# Nanobody design against a YlxR domain-containing protein

The target is a YlxR domain-containing protein from Mycoplasmatota, possibly a single domain of it.

Target sequence: MNEKNNYSRKCVVTNKIFPIDELIRFDYNKIENKVTLDLEKNKKGRGCYLLNNQELWTIFFSKKCLNRSFKTNLSSKDYEVLYKELEEVLWRKKQTE

Starting nanobody, numbered sequentially along the chain: EVQLVESGGGLVQPGGSLRLSCAASGRTGDTYSMGWYRQAPGKGRELVAGINSVFDSTGYADSVKGRFTISRDNAKNTLYLQMNSLRPEDTAVYYCAFSRLIPLRIRAEDVDYWGQGTLVTVSS

Predicted starting complex, target first:
């Protein structure tokens, strides 16, 4: 069986289904109660997905969408870390066009 | 509607410093980003620095890191760019930019409002 990412998931903001390669994955490690950005989509925790569209960032961060999805109480500092990582990814992509 | 008024441009010697200001007025809301772009003669507009209202997080183009500092005064609704160790290649018209998107590195096409521009010339 090929491990190629040929599946779809729901975007946490729009609640619509998208191909996995259009989505950003966040990984929740329940044991450590820790959320990380999963760019390679290979982490083993519970996933939450965000469409790769800057227009959705305002809703995602302002409504703390990961807290509801993972049923945990992430702080504003936790979100700031994820925001900075996500911003760097988007900046790097613009530079490599 | 948001209006942006830049000031603080001028002529400065290499190695000098200059502080740009951008006064914002109108209905900015609580979630937005602002930034500085610059345009040298015969070149396109390039992002210099950005800041967002959600985290006050800042970002810089590699060419200005360590020399320029962006900041915001919430009480005055004013954006600043402190430019130190200026070089001739920093010569450009500097534009204040406002976007309702929150990423620090906003594409020029995603800017909602531009200021009029203020000229910075770095020359001996």
């Amino acid at each position: 069986m090929n491990e190629k990412n040929n599946y779809s998931r729901k975007c946490v903001v729009t609640n619509k289904i998208f191909p996995i390669d259009e989505l950003i994955r966040f990984d929740y490690n329940k044991i450590e109660n820790k959320v990380t950005l999963d760019l390679e989509k290979n982490k083993k925790g519970r996933g939450c997905y965000l469409l790769n569209n800057q227009e959705l960032w305002t809703i995602f961060f302002s409504k703390k969408c990961l807290n509801r999805s993972f049923k945990t109480n992430l702080s504003s500092k936790d979100y700031e870390v994820l925001y900075k990582e996500l911003e760097e990814v988007l900046w790097r992509k613009k530079q490599t066009e | 509607e948001v209006q942006l008024v830049e000031s603080g441009g001028g002529l400065v010697q290499p190695g000098g410093s200059l502080r740009l200001s951008c006064a914002a007025s109108g209905r900015t809301g609580d979630t937005y980003s602002m930034g500085w772009y610059r345009q040298a003669p015969g070149k396109g507009r390039e992002l210099v620095a950005g800041i967002n209202s959600v985290f006050d997080s800042t970002g810089y183009a590699d060419s200005v890191k360590g020399r320029f500092t962006i900041s915001r005064d919430n009480a005055k609704n004013t954006l600043y760019l402190q430019m130190n160790s200026l070089r001739p290649e920093d010569t450009a018209v500097y534009y204040c930019a406002f976007s309702r998107l929150i990423p620090l590195r906003i594409r020029a096409e995603d800017v909602d409002y531009w200021g009029q521009g203020t000229l910075v010339t770095v020359s001996s």

All structures and binding effects here are predicted by computation rather than measured.

## The CDR2 and CDR3 loops around target Tyr83

The first variant puts leucine in place of the nanobody's Phe55, a CDR2 residue that rests against target Phe61, Tyr79, Glu80 and Tyr83. It is predicted to bind worse than the starting nanobody, which remains the working design. No reliable pose emerges, but leucine probably lacks the broad, flat surface that suits this aromatic patch.

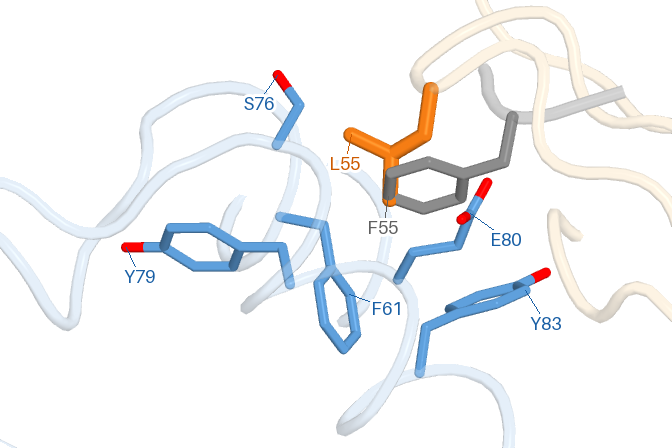
Leucine (new side chain, orange) in place of Phe55 (old side chain, gray), with target Phe61, Tyr79, Glu80 and Tyr83 in blue. Throughout, dashed lines are the polar contacts of just the one model drawn; some don't hold up in repeat predictions, and the text doesn't count them.

In CDR3, Arg105 leans on target Trp91 and makes backbone hydrogen bonds to target Glu87 and Lys94. With glutamine in its place, the variant scores about level with the working design and is not kept. Glutamine retains the Glu87 and Trp91 contacts but not the Lys94 bond, while binder Ile102 trades contact with target Trp57 for a backbone bond to Thr58. The positive charge appears dispensable.

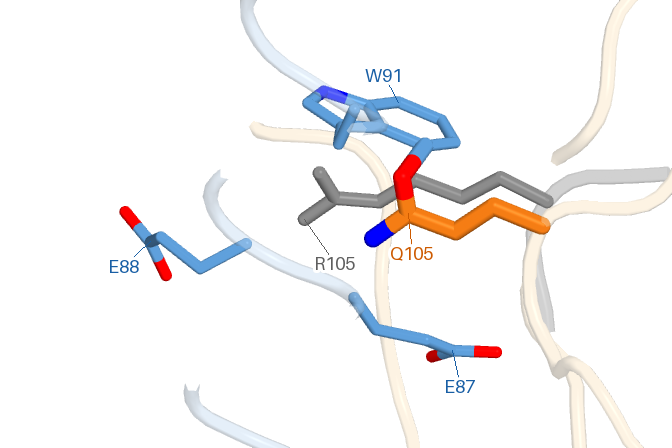
Glutamine in place of Arg105, beside target Glu87, Glu88 and Trp91.

Next comes isoleucine in place of Asn52, a CDR2 residue that hydrogen-bonds to target Tyr83. This variant scores below the working design. Its placement on the target is uncertain, though the loss of a side chain able to make that bond is a plausible cause.

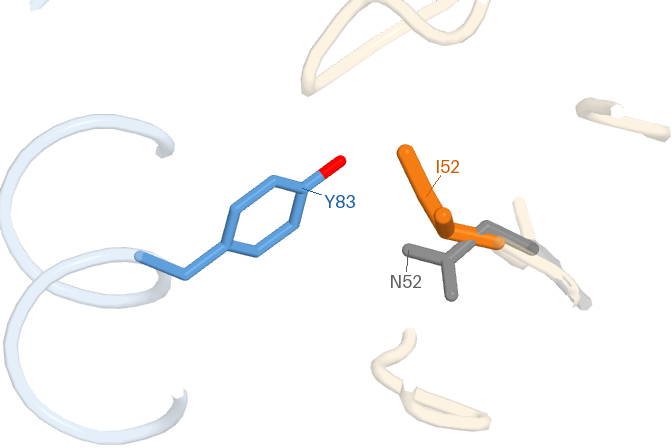
Isoleucine in place of Asn52, next to target Tyr83.

Asp110 in CDR3 only grazes target Gln54. Valine in its place leaves predicted binding about the same and is not adopted. Valine finds no lasting partner, suggesting a peripheral position. Elsewhere, binder Ile102 gains a backbone bond to target Thr58, and binder Arg105 loses its bond to target Glu87.

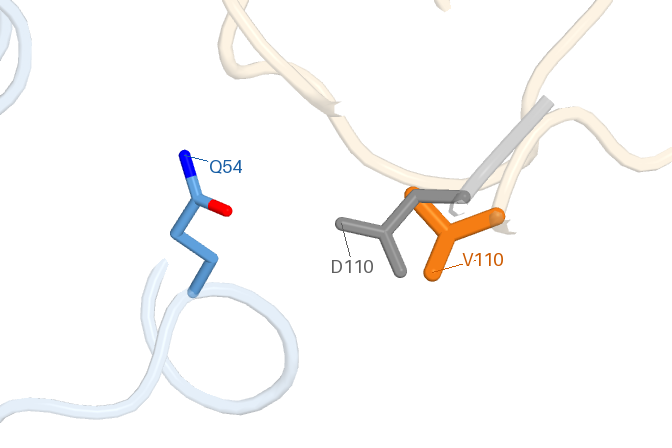
Valine in place of Asp110, with target Gln54.

Two edits come together: methionine in place of Phe55, on the aromatic patch, and arginine in place of Ile102. This CDR3 isoleucine lies against target Trp57, Thr58, Phe61 and Tyr83, and its backbone bonds to Tyr83. The pair is predicted to bind worse. Without a dependable pose, the cause could be the lost ring, a charge among largely nonpolar neighbors, or both.

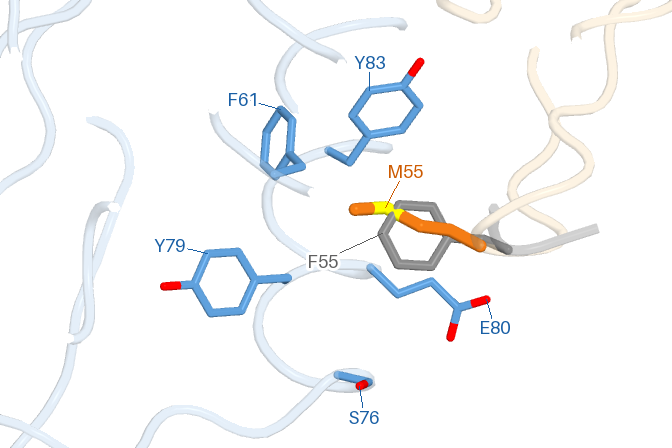
Methionine in place of Phe55, near target Phe61, Tyr79, Glu80 and Tyr83.

Another pair puts proline in place of Ile102, with those same contacts, and serine in place of Arg105, which meets target Glu87, Trp91 and Lys94. It scores below the working design and cannot be placed with confidence. Proline restricts the backbone and removes its amide hydrogen, while serine offers Trp91 little surface, so either edit may be responsible.

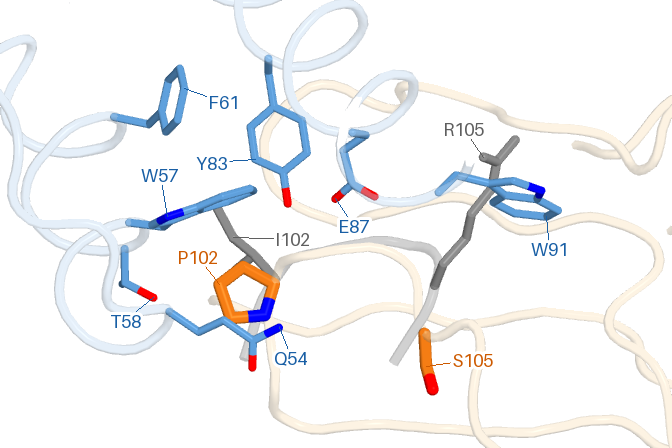
Proline in place of Ile102 and serine in place of Arg105, with target Trp57, Thr58, Phe61, Tyr83, Glu87 and Trp91.

Methionine in place of Asn52 again changes the hydrogen-bond partner of target Tyr83. The variant is predicted to bind worse, and its pose is unresolved. Since both a flexible and a branched hydrophobic residue fare poorly, the site probably prefers a compact polar group.

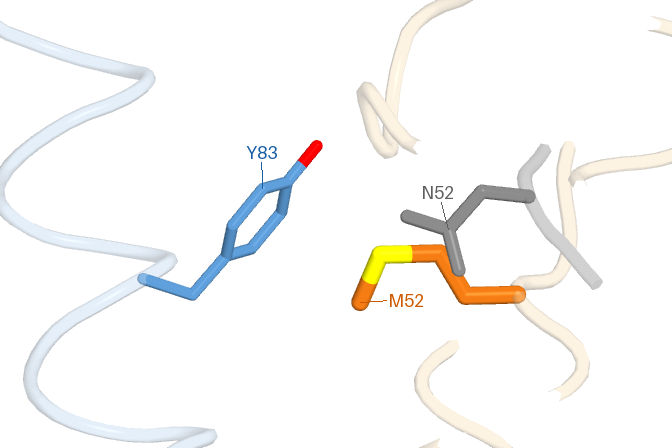
Methionine in place of Asn52, beside target Tyr83.

Serine in place of Asp110 alters the residue that brushes target Gln54. The result is essentially a tie, and aspartate stays. Serine makes no stable contact, and binder Ile102 exchanges its contact with target Trp57 for a backbone bond to Thr58. Position 110 seems to contribute little, whether acidic, polar or nonpolar.

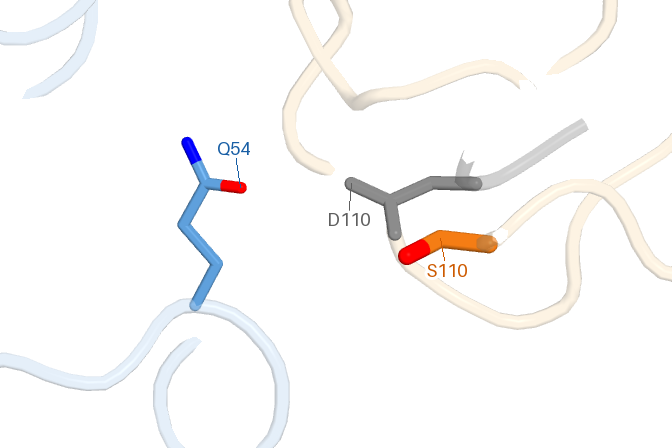
Serine in place of Asp110, near target Gln54.

Lysine in place of Phe55 changes the side chain facing target Phe61, Tyr79, Glu80 and Tyr83. This variant scores below the working design and yields no trustworthy pose. Any attraction to Glu80 apparently fails to make up for the missing ring.

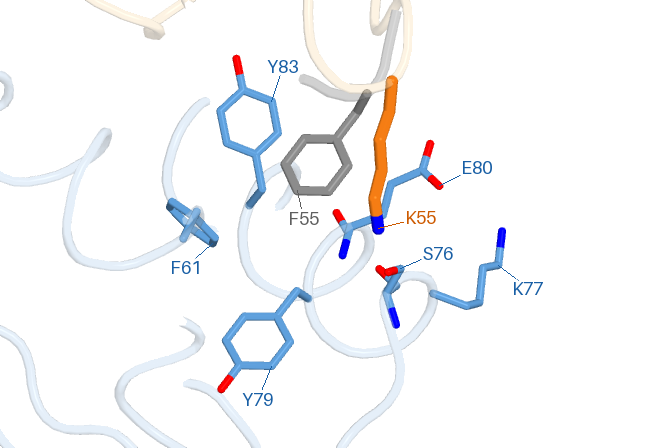
Lysine in place of Phe55, overlaid on the earlier design's pose, with target Phe61, Lys77, Tyr79, Glu80 and Tyr83.

The next variant has tryptophan in place of Phe55, on the same patch, and phenylalanine in place of Pro103, a CDR3 residue touching target Gln54 and Trp57. It is predicted to bind better and becomes the working design. Trp55 keeps the old ring's contacts and adds hydrogen bonds to target Ser76, including its backbone, while Phe103 touches only Gln54. Tryptophan's larger ring and hydrogen-bond donor plausibly help, but the effects of the two edits cannot be separated.

Elsewhere, binder Asp62 forms a salt bridge with target Arg92, which also lies near the like-charged binder Lys65. Binder Ile102 swaps target Trp57 for a backbone bond to Thr58, and binder Asn52 and Leu104 lose their bonds to target Tyr83 and Glu87, respectively.

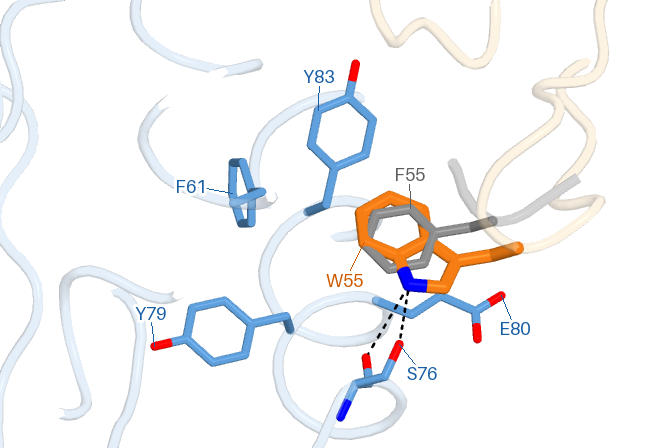
Tryptophan in place of Phe55, among target Phe61, Ser76, Tyr79, Glu80 and Tyr83.

## The contacts at target Glu80 and Gln54

Ser57 in CDR2 hydrogen-bonds to target Glu80. With threonine in its place, the variant scores above the working design and replaces it. The pose shifts, and Thr57 settles against target Tyr83 and Lys84, perhaps helped by its extra methyl group. Binder Asn52 regains its bond to Tyr83, binder Ile102 gains contact with target Phe61, and binder Phe103 moves from target Gln54 to Trp57. Both charge interactions with target Arg92 disappear.

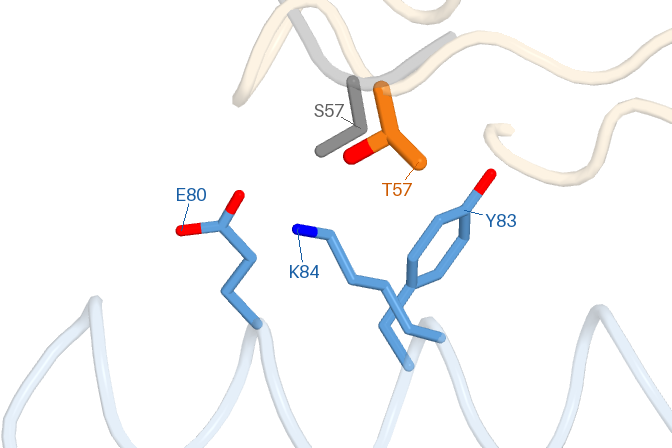
Threonine in place of Ser57, with target Glu80, Tyr83 and Lys84.

Asparagine then goes in place of Leu101, a CDR3 residue lying against target Gln54 and Glu55. The variant is predicted to bind better, and the edit is carried forward. Asn101 hydrogen-bonds to target Thr58, so an amide likely suits these polar surroundings more than leucine does. Binder Arg105 also reaches target Gln95, while binder Trp55 leaves target Phe61.

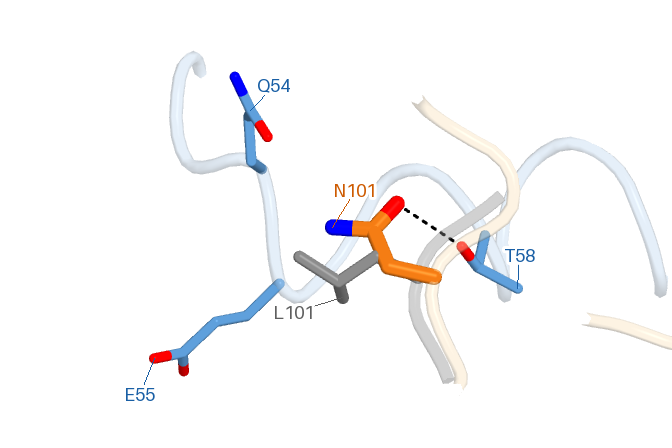
Asparagine in place of Leu101, near target Gln54, Glu55 and Thr58.

## The surfaces around target Trp91 and Thr58

Gly59 in CDR2 makes only glancing contact with target Trp91. With alanine in its place, the variant scores far below the working design. Alanine has no lasting target contact. Although binder Trp55 regains target Phe61, binder Leu47 and Asn52 lose their packing against target Trp91 and Tyr83, respectively, and binder Arg105 loses a backbone bond to target Gln54. Even a methyl group may disturb the local fit.

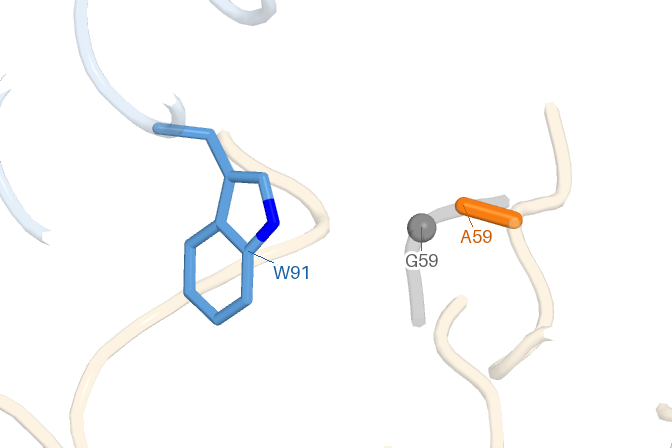
Alanine in place of Gly59, beside target Trp91.

Leucine in place of Ile102 reshapes a residue that now touches target Thr58, Phe61 and Tyr83, with backbone bonds to Thr58 and Tyr83. Predicted binding hardly changes, and isoleucine stays. Leucine keeps everything except the Phe61 contact, which suggests that the exact branching matters little.

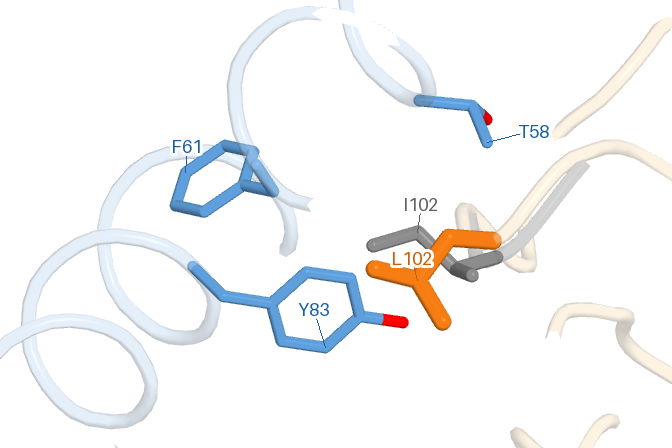
Leucine in place of Ile102, with target Thr58, Phe61 and Tyr83.

Aspartate in place of Gly59 returns to the edge of target Trp91. This variant is predicted to bind far worse. The pose shifts, aspartate finds no stable partner, and binder Leu47 and Asn52 again lose their packing. Binder Thr57 trades target Lys84 for a bond to Glu80, and binder Arg107 nears the like-charged target Lys94. Because neutral alanine is also costly, the likelier cause is a need for glycine's small size or backbone freedom, rather than charge alone.

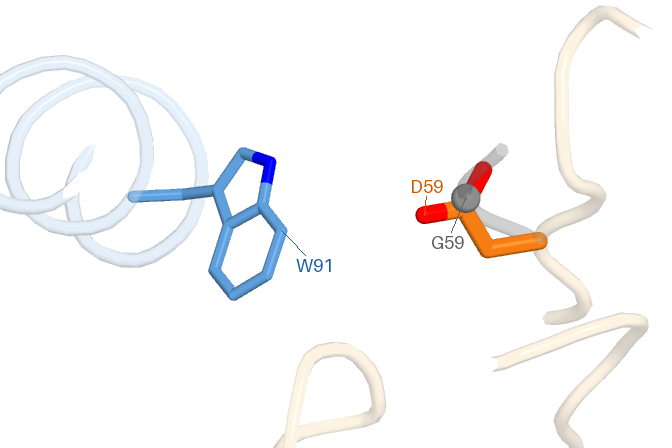
Aspartate in place of Gly59, next to target Trp91.

Glutamine in place of Arg105 is tried again, now that the arginine rests on target Leu90, Trp91 and Gln95 and makes backbone bonds to target Gln54 and Glu87. The variant scores above the working design and is kept. Gln105 preserves both bonds and lies against target Leu90, Trp91 and Lys94, while binder Asp62 gains a hydrogen bond to target Gln95. Removing a positive charge near Lys94 may help. The same edit is neutral in the starting nanobody, so its value apparently depends on the surrounding interface.

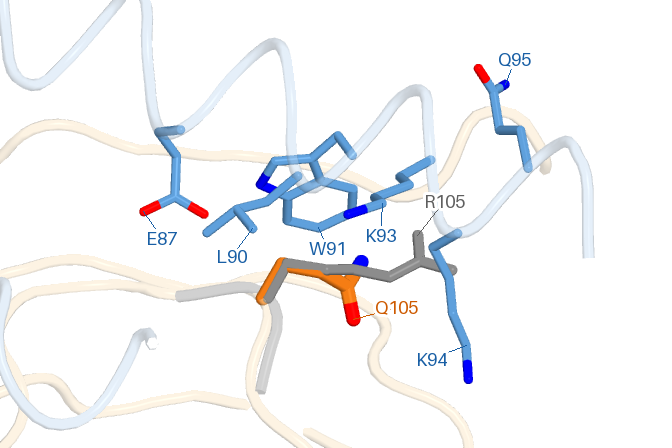
Glutamine in place of Arg105, with target Glu87, Leu90, Trp91, Lys94 and Gln95.

## The whole interface

The best design carries Trp55, Thr57, Asn101, Phe103 and Gln105. It is predicted to bind far better than the starting nanobody, and its interface is modelled with confidence.

Final sequence: EVQLVESGGGLVQPGGSLRLSCAASGRTGDTYSMGWYRQAPGKGRELVAGINSVWDTTGYADSVKGRFTISRDNAKNTLYLQMNSLRPEDTAVYYCAFSRNIFLQIRAEDVDYWGQGTLVTVSS

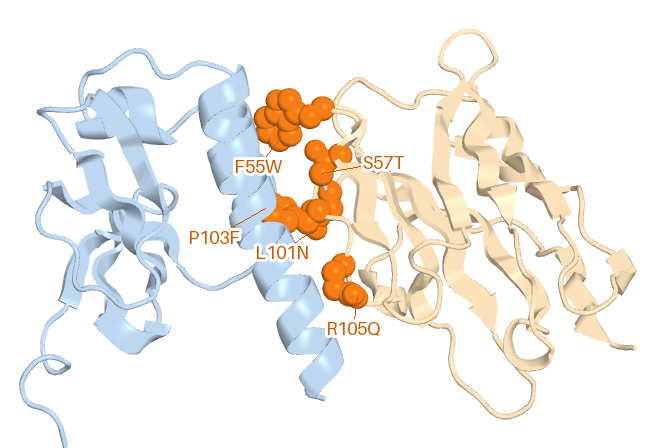
The final complex, with the target pale blue, the nanobody pale orange and side chains that differ from the start as orange spheres.

The predictions favor a binder that covers the target's helical face around Tyr83 with aromatic and aliphatic side chains. On the nanobody, that means an aromatic ring at 55 and isoleucine or leucine at 102. Binder Phe103, introduced only alongside Trp55, ends up against target Trp57, Phe61, Tyr83, Leu86, Glu87 and Leu90. The backbone of binder residues 102, 104 and 105 adds hydrogen bonds.

Around this core, the predictions favor neutral polar binder residues: asparagine at 52 and 101 to bond with target Tyr83 and Thr58, threonine at 57, and glutamine at 105. Position 110 tolerates the changes tried. They disfavor nonaromatic residues at 55, hydrophobic residues at 52 and, most strongly, replacing Gly59. Arginine and proline at 102 are also suspect, although each is tested only with a second edit.